# Nanobody substitutions against a CheX-like domain

The surface this nanobody covers on its target, a chemotaxis phosphatase CheX-like domain-containing protein, is a patch of β-strands bordered by proline-rich loops, with a small contribution from a helix. Valines, threonines and a phenylalanine give the strands a mix of nonpolar surface and hydrogen-bonding groups. All structures and binding effects here are inferred by computation, not observed in experiments.

Target sequence: MTTAQTQAQPVSTLLDPATVQSIADEVWPSLVGDGEAFVPVPVAPPAEVVSAWVDIVGPWTGSVVLTCSPATARALTENVLMSRPPAVVDDEDVADALGELANVLGGNIKSVLPGESRLGLPRIGTAPPRGRLDDVCALVGQWRGDFLTITVQGTAPHPSGTEVPQ

Starting nanobody (VHH): QLQLQESGPGLVKPSETLSLTCTVSGGSSISNPYFWSWIRQPPGKGLEWIGHIFNGEDIAYNPSLKNRVTISVDTSKNQFSLKLSSVTAADTAVYYCARQDVVSGEIDSRGQGTLVTVSS

Co-folded model of the target and the binder:
């Protein structure tokens, strides 16, 4: 029998969108390319999306999810792989590049959360983990005019008697 | 079940303020952590995001409209409202309120829309 893990606080008390933006401000130039930025200016969402995510397991347990269109995923991949580009970007290349973005975003977010946590391996797909509605911190914006979200969402229930002010 | 309904005047004079209210009914609270958004579609053009409320209190605006737009929330009435000041004919559009998923940005519920015409 697996004991459900609980967490003391929702992520919105531990992390705010400004902090996620600061992390993205460091990650984009480093991994996507010099002069590249995650811009917190949302645009209309695409009809189809793909997500890359990593799990964080610790005193706060949840996932960090990066979501964009398949076309944007390919464009990000081309940028991430510029030092070692293949002749043609395939699905494995996309998984590697988006996985690396999710991994680095997740590592940075993990580092600002309290306590000791571990980071799971990155995953790619159209069905990222479903988070708890009361345990979310999200940043919506764009890269090169294309829709992008970074969502930090909890997957563990809060214990009875949580210290939420009344 | 979840329903979003826009209400407000359909005709606004140039230089005045456009004012709309979205009423959310059918069991979802605007304090739930979705993007609760205002979106518009000018005639013959695509959808333009105006702004949203997240988690009942965090508000963000399209920077191109930021100086003229105010979004407000009344959680006791489960309503959120749009005011757009100093309107011109370019602000004529069908205005929608919507609920968007925070991971994908997908609009999973939307009002029927209300046409607002800016005209003398």
């Amino acid at each position: 029998m697996t004991t459900a893990q609980t967490q003391a606080q929702p992520v919105s008390t531990l992390l705010d969108p400004a902090t996620v933006q600061s992390i993205a401000d460091e990650v984009w130039p480093s991994l996507v390319g010099d002069g590249e930025a995650f811009v917190p200016v949302p645009v209309a969402p695409p009809a189809e999306v793909v997500s890359a995510w990593v799990d964080i397991v610790g005193p706060w347990t949840g996932s960090v999810v990066l979501t964009c269109s398949p076309a944007t995923a390919r464009a990000l991949t081309e940028n991430v792989l510029m030092s070692r580009p293949p002749a043609v970007v395939d699905d494995e290349d996309v998984a590697d590049a988006l996985g690396e973005l999710a991994n680095v975003l997740g590592g940075n977010i993990k580092s600002v959360l309290p306590g000791e946590s571990r980071l799971g391996l990155p995953r790619i797909g159209t069905a990222p983990p479903r988070g708890r509605l009361d345990d979310v911190c999200a940043l919506v914006g764009q890269w090169r005019g294309d829709f992008l979200t970074i969502t930090v969402q909890g997957t563990a229930p809060h214990p009875s008697g949580t210290e939420v002010p009344q | 079940q979840l329903q979003l309904q826009e209400s407000g005047p359909g005709l606004v004079k140039p230089s005045e303020t456009l004012s709309l209210t979205c009423t959310v009914s059918g069991g979802s609270s605007i304090s739930n952590p979705y993007f609760w958004s205002w979106i518009r579609q000018p005639p013959g053009k695509g959808l333009e995001w105006i702004g949203h409320i997240f988690n009942g209190e965090d508000i963000a605006y399209n920077p191109s409209l930021k100086n003229r737009v105010t979004i407000s929330v009344d959680t006791s009435k489960n309503q959120f409202s749009l005011k757009l000041s100093s309107v011109t004919a370019a602000d004529t559009a069908v205005y929608y309120c919507a609920r968007q998923d925070v991971v994908s940005g997908e609009i999973d519920s939307r009002g029927q829309g209300t046409l607002v015409t800016v005209s003398s």

Numbering is sequential along each chain and follows no antibody scheme. Each trial alters the parent, meaning the best design so far, and all substitutions are in the binder. The starting design has no reliably predicted position on the target.

## Trial 1: P33→S

Variant P33→S, in CDR1, behaves as a poorer binder in the prediction. Serine frees a backbone that proline restrains, which may loosen the loop, but neither design is placed well enough to offer contacts as evidence. The starting design remains the parent.

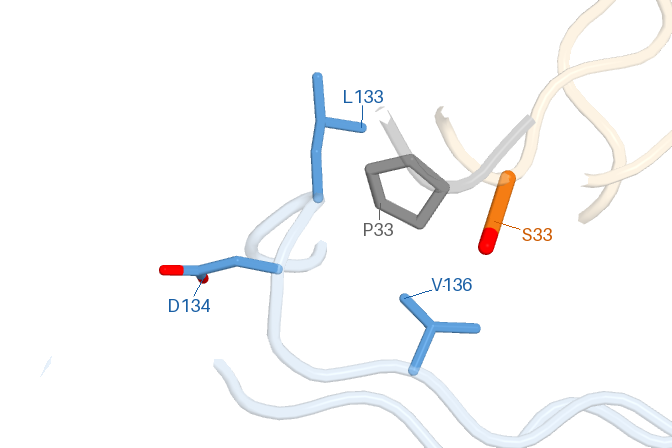
Binder P33→S near target L133, D134 and V136, with the old side chain gray, the new one orange and target residues blue. Dashes in these pictures mark polar contacts in a single prediction; the text follows the consensus of the predictions, so the two can differ.

## Trial 2: F35→Y

The predicted effect of F35→Y, also in CDR1, is weaker binding. Tyrosine adds a hydroxyl, which is costly to bury without a partner. With no dependable pose before or after, that explanation is only a guess. F35 stays.

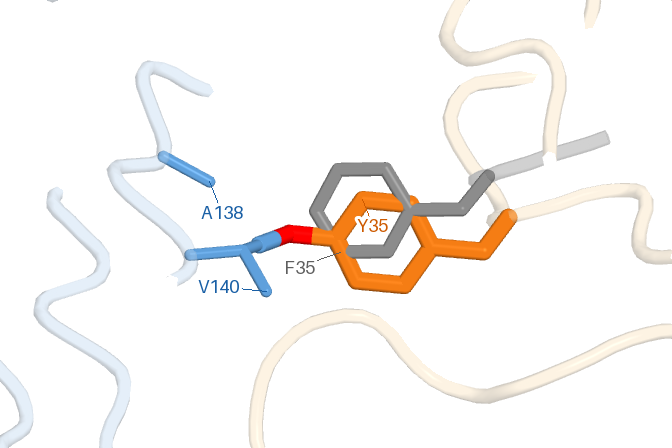
Binder F35→Y beside target A138 and V140.

## Trial 3: S104→T

Carrying S104→T in CDR3, the nanobody is predicted to bind better than the parent. A credible pose now emerges, with binder T104 resting against target P128. Threonine keeps serine's hydroxyl and adds a methyl group, which may both suit the nonpolar proline ring and restrict the loop's motion. This variant becomes the parent.

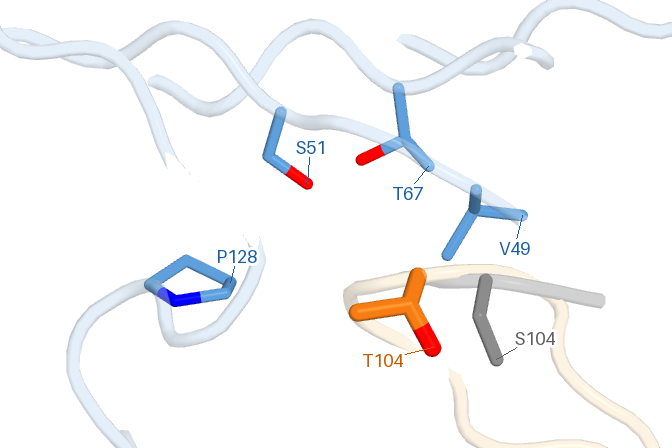
Binder S104→T with target V49, S51, T67 and P128.

## Trial 4: R99→E and G105→D

The variant with R99→E and G105→D, both in CDR3, is modelled as a severely compromised binder. In the parent, R99 has no consistent target partner and G105 just grazes target P45. The variant has no trustworthy pose. Removing a positive charge and adding two negative ones may be costly beside a largely nonpolar surface, though the blame cannot be divided between the substitutions. Both are dropped.

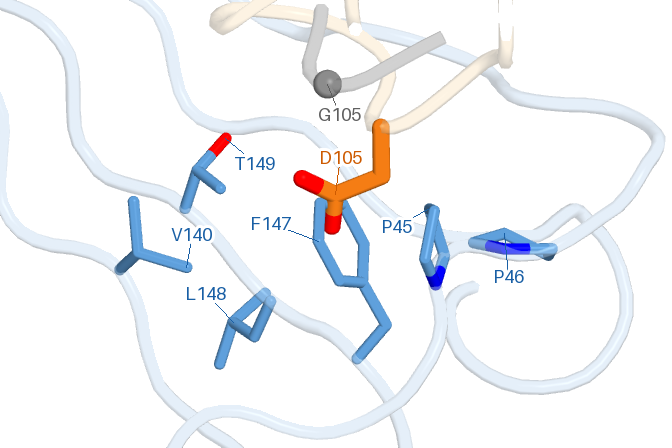
Binder G105→D, laid onto the parent's pose, near target P45, P46, F147 and T149.

## Trial 5: T104→Y and E106→D

The expected effect of T104→Y with E106→D, in CDR3, is that binding stays about the same. Where the threonine met target P128, the tyrosine lies against target A127, P128 and R130 and hydrogen-bonds to the P128 backbone. Binder D106 brushes target R130, whereas E106 had no lasting contact, and the pose shifts. Added contacts evidently need not bring a net gain. The parent is retained.

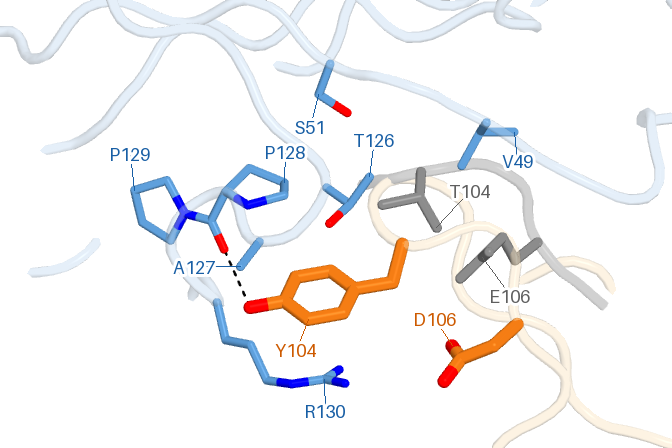
Binder T104→Y and E106→D with target A127, P128 and R130.

## Trial 6: N32→R

Carrying N32→R in CDR1, the nanobody is computed to bind worse than the parent. The asparagine has no regular contact with the target, yet with arginine the placement becomes uncertain. A long, charged side chain may fit poorly here, but no lost contact accounts for the result. The substitution is discarded.

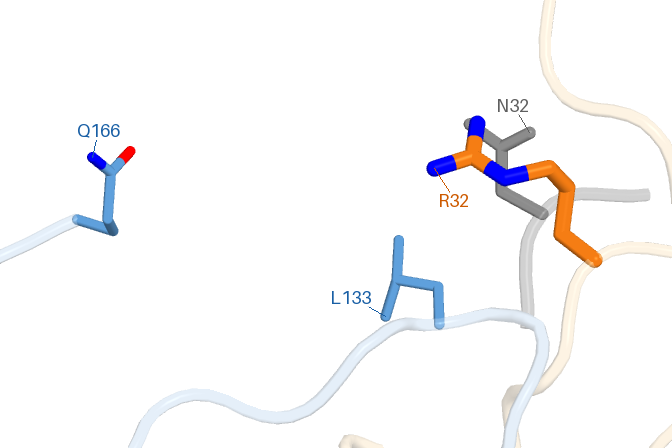
Binder N32→R with target L133 and Q166.

## Trial 7: S28→A and N32→P

The CDR1 variant with S28→A and N32→P is predicted to be a weaker binder. Neither original residue engages the target consistently, and the variant lacks a reliable pose. Proline removes a backbone NH and alanine a hydroxyl, so either might disturb the loop's own structure. Neither is kept.

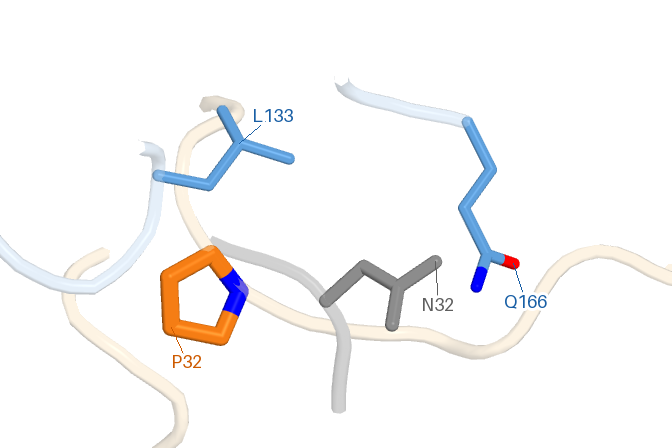
Binder N32→P, laid onto the parent's pose, with target L133 and Q166.

## Trial 8: D58→A

The modelled effect of D58→A, in CDR2, is weaker binding. Binder D58 has no stable target partner, but without it the pose is no longer well defined. The contacts do not explain this; perhaps the carboxylate supports the nanobody's own loop. D58 stays.

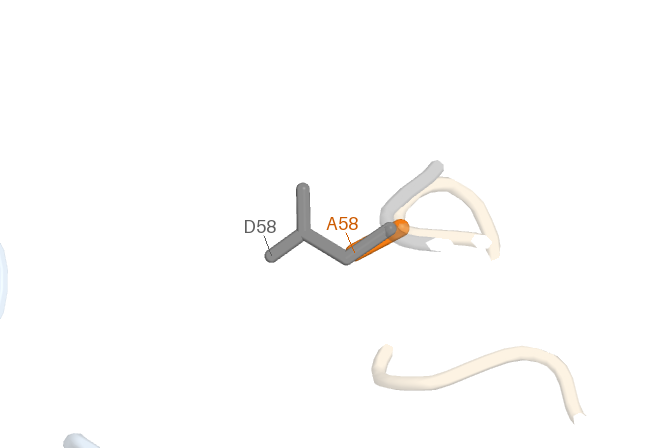
Binder D58→A, laid onto the parent's pose, with no target residue close enough to draw.

## Trial 9: T104→F

With T104→F in CDR3, the nanobody is expected to bind worse than the parent. The threonine's contact with target P128 gives way to an uncertain placement. Bulk alone is an unlikely cause, since tyrosine is tolerated in trial 5, albeit alongside E106→D. One reading that covers serine, threonine, tyrosine and phenylalanine is that this position benefits from having both nonpolar surface and a hydroxyl. T104 stays.

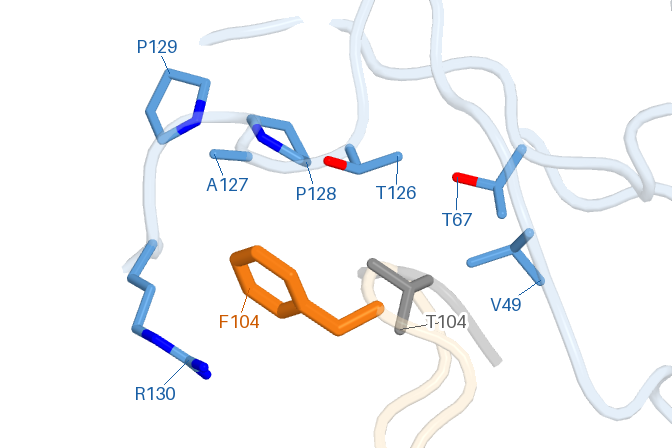
Binder T104→F among target V49, T67, P128 and R130.

## Trial 10: S28→L

Variant S28→L, in CDR1, comes out as a poorer binder in the computation. The serine makes no persistent target contact, and the leucine variant cannot be placed with confidence, so the interface offers no explanation. As in trial 7, losing a small polar residue might unsettle the loop. The parent stands.

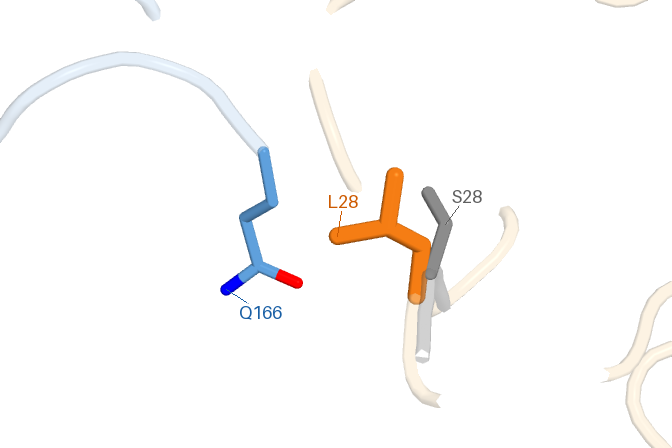
Binder S28→L, laid onto the parent's pose, with target Q166.

## Trial 11: R99→A and V103→N

The predicted effect of R99→A with V103→N, in CDR3, is that binding weakens. Binder R99 has no regular partner on the target, but binder V103 nestles against target V65, P128 and T151, and its backbone hydrogen-bonds to target T67. The variant loses its defined pose. A polar amide may suit that niche badly, although removing the arginine could also be responsible. Both substitutions are dropped.

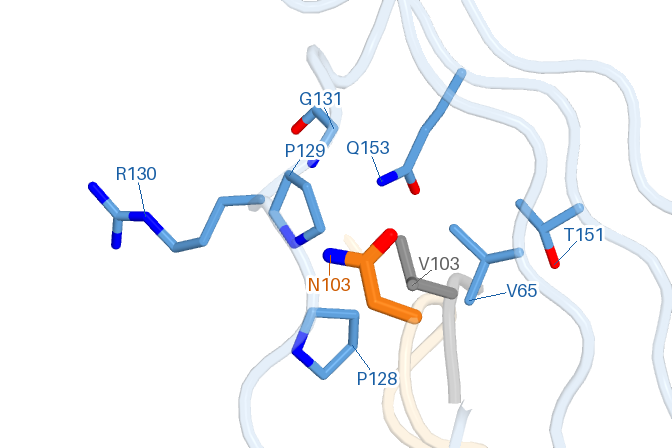
Binder V103→N among target V65, P128 and T151.

## Trial 12: R99→T and V102→H

Carrying R99→T and V102→H in CDR3, the nanobody is modelled as binding worse than the parent. Binder V102 forms a backbone hydrogen bond to target T151 in the parent, while the variant has no dependable placement. The larger histidine might push that backbone out of line. However, every variant lacking R99 has fared worse, so a structural role for the arginine is also plausible, though never tested alone. The parent is unchanged.

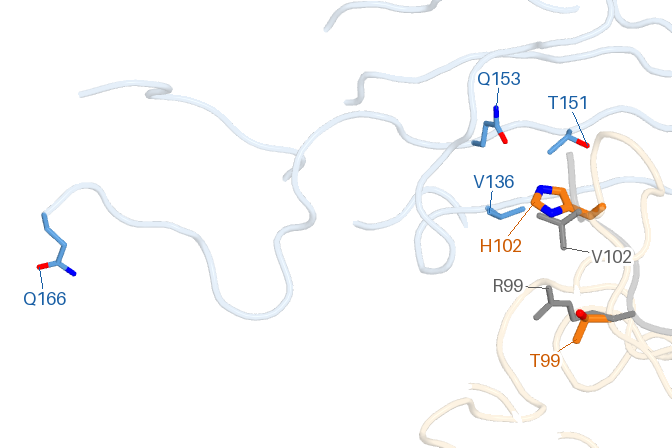
Binder V102→H and R99→T with target V136, T151 and Q153.

## Trial 13: I59→T

Variant I59→T, in CDR2, is predicted to be roughly equivalent to the parent. Neither side chain holds a contact with the target, consistent with a position that tolerates a smaller, more polar residue. The parent keeps I59.

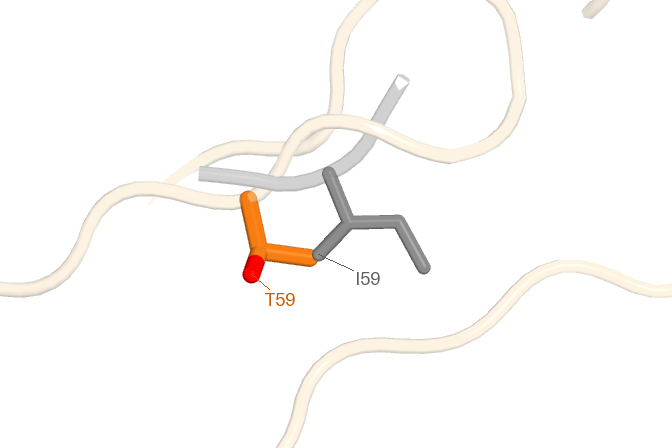
Binder I59→T, with no target residue near enough to draw.

## Trial 14: N32→S and N55→Y

The computed effect of N32→S in CDR1 with N55→Y in CDR2 is weaker binding. Neither asparagine touches the target consistently, and the variant's pose is unresolved. The contacts cannot tell us whether the shorter serine or the bulky tyrosine is at fault. Neither is carried forward.

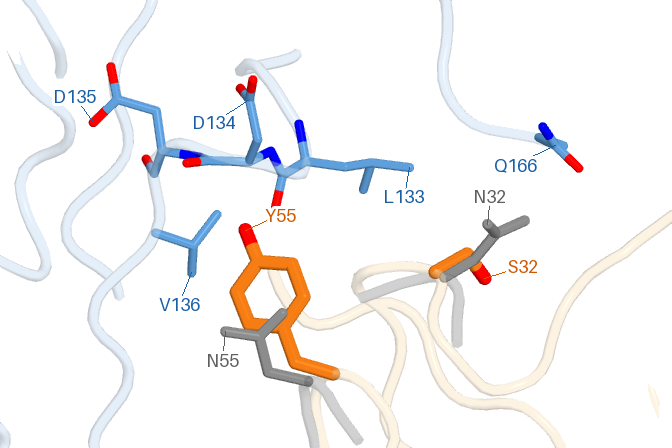
Binder N55→Y and N32→S, laid onto the parent's pose, near target L133, D134, D135 and V136.

## Trial 15: N32→I and E57→T

Carrying N32→I in CDR1 and E57→T in CDR2, the nanobody is predicted to bind better than the parent. Binder I32 makes a glancing contact with target L133 that asparagine lacked, while position 57 has no steady partner before or after.

Other gains appear in CDR3: the backbone of binder V103 hydrogen-bonds to target T149, and binder T104 now also meets target V49 and T67. A nonpolar side chain beside the leucine, or the loss of a negative charge, may help the whole nanobody settle. Their effects are not separated, and both enter the new parent.

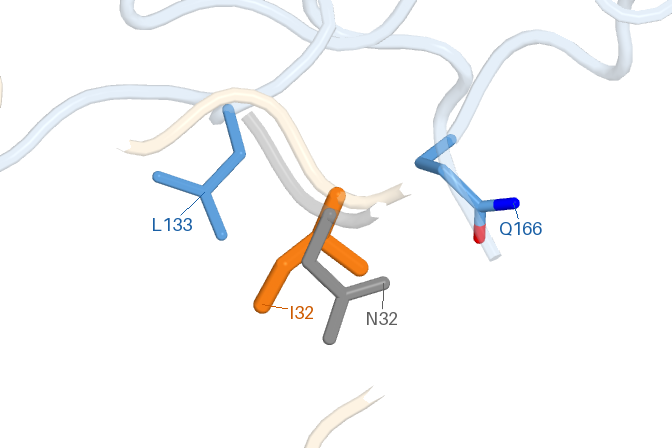
Binder N32→I with target L133 and Q166.

## Trial 16: G105→V

Variant G105→V, in CDR3, behaves as an improved binder in the prediction. Glycine only skims target P45 and F147, whereas valine sits against both and reaches target V49. It plausibly fills a nonpolar space, which would also fit the poor showing of the variant with aspartate here in trial 4.

The pose shifts as well. Binder P33 moves from target L133 to V136, and binder F35 gains target F147. In the binder's framework, W49 trades target P42 for P45, and binder P63 loses target V41. This variant becomes the parent.

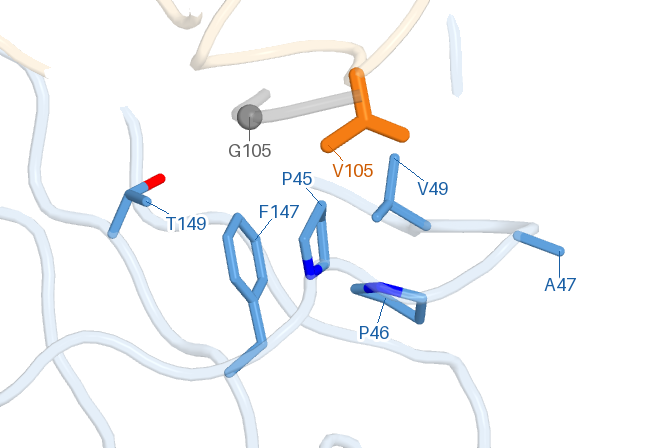
Binder G105→V among target P45, V49 and F147.

## Trial 17: I59→M and V103→T

The expected effect of I59→M in CDR2 with V103→T in CDR3 is that binding gets neither clearly stronger nor weaker. Binder M59 just reaches target P42, where isoleucine had no lasting contact. Binder T103, similar in shape to valine, keeps the contacts with target V65 and P128 and the backbone hydrogen bond to target T67. At target T151, a hydrogen bond replaces packing, and may only repay the cost of taking the hydroxyl out of water. The parent is retained.

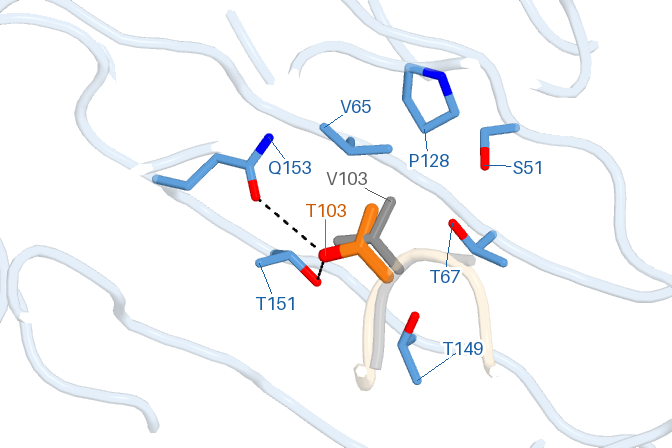
Binder V103→T among target V65, T67, P128 and T151.

## Trial 18: N55→Q and I59→T

With N55→Q and I59→T in CDR2, the nanobody is computed to bind better than the parent. Neither original residue has a consistent target contact. Binder Q55, one methylene longer than asparagine, lightly touches target P17 and A138, and binder T59 grazes target P42. The neutral result of I59→T in trial 13 hints that glutamine matters more, but that was a different parent, and such faint contacts explain little. Both substitutions are kept.

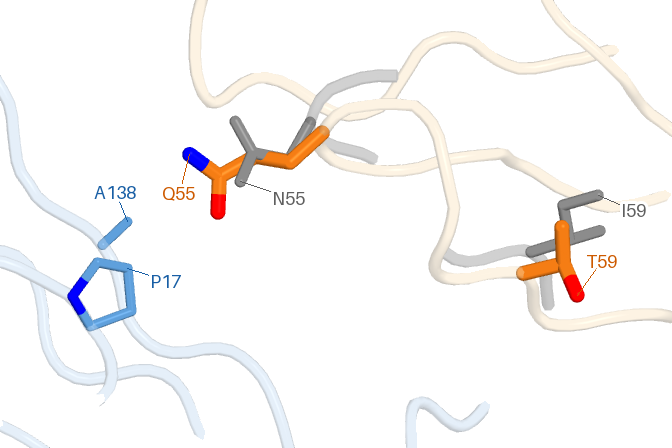
Binder N55→Q and I59→T with target P17 and A138.

## The final design

The best design combines N32→I, N55→Q, E57→T, I59→T, S104→T and G105→V. It is predicted to bind far better than the starting nanobody, and its interface is modelled with confidence.

Final sequence: QLQLQESGPGLVKPSETLSLTCTVSGGSSISIPYFWSWIRQPPGKGLEWIGHIFQGTDTAYNPSLKNRVTISVDTSKNQFSLKLSSVTAADTAVYYCARQDVVTVEIDSRGQGTLVTVSS

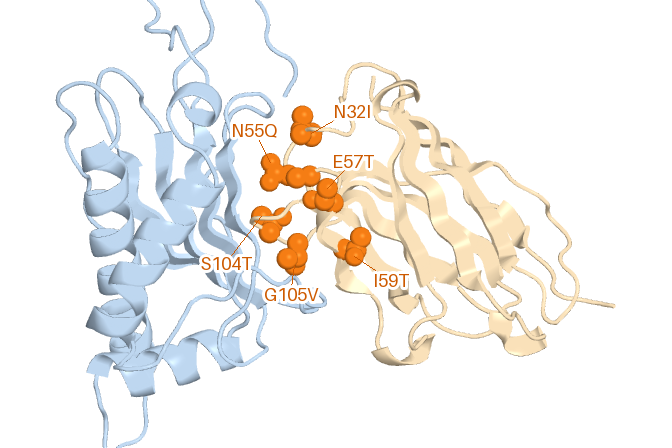
The whole final complex, with the target pale blue, the binder pale orange and side chains that differ from the start as orange spheres.

## What this target wants from a binder

The predictions favor compact, β-branched side chains in CDR3. Binder V103 lies against target P128 and T151, and binder V105 covers target P45, V49 and F147. At binder position 104, threonine is preferred to serine or phenylalanine. Polar contacts accompany this packing: the backbones of binder V102 and V103 hydrogen-bond to target T149 and T67 respectively, and binder D101 forms a salt bridge with target R130.

Around CDR3, the modelled interface relies on aromatic and small nonpolar residues. In CDR1, binder P33 meets target V136, binder Y34 meets target L133, and binder F35 meets target V140 and F147. Binder F54 covers target A138 and V140, while binder W49, H52 and A60 line the target loop from P42 to P45. At the margins, the predictions favor binder I32 with T57, and Q55 with T59, each supported as a pair.

They disfavor P33→S and F35→Y, as judged on the starting design, along with S28→L, N32→R and D58→A, so a residue without target contacts is not automatically free to change. Caution also applies to replacing binder R99 or introducing H102 or N103, although these were tested only in pairs. The change most strongly disfavored is making CDR3 more acidic through R99→E together with G105→D.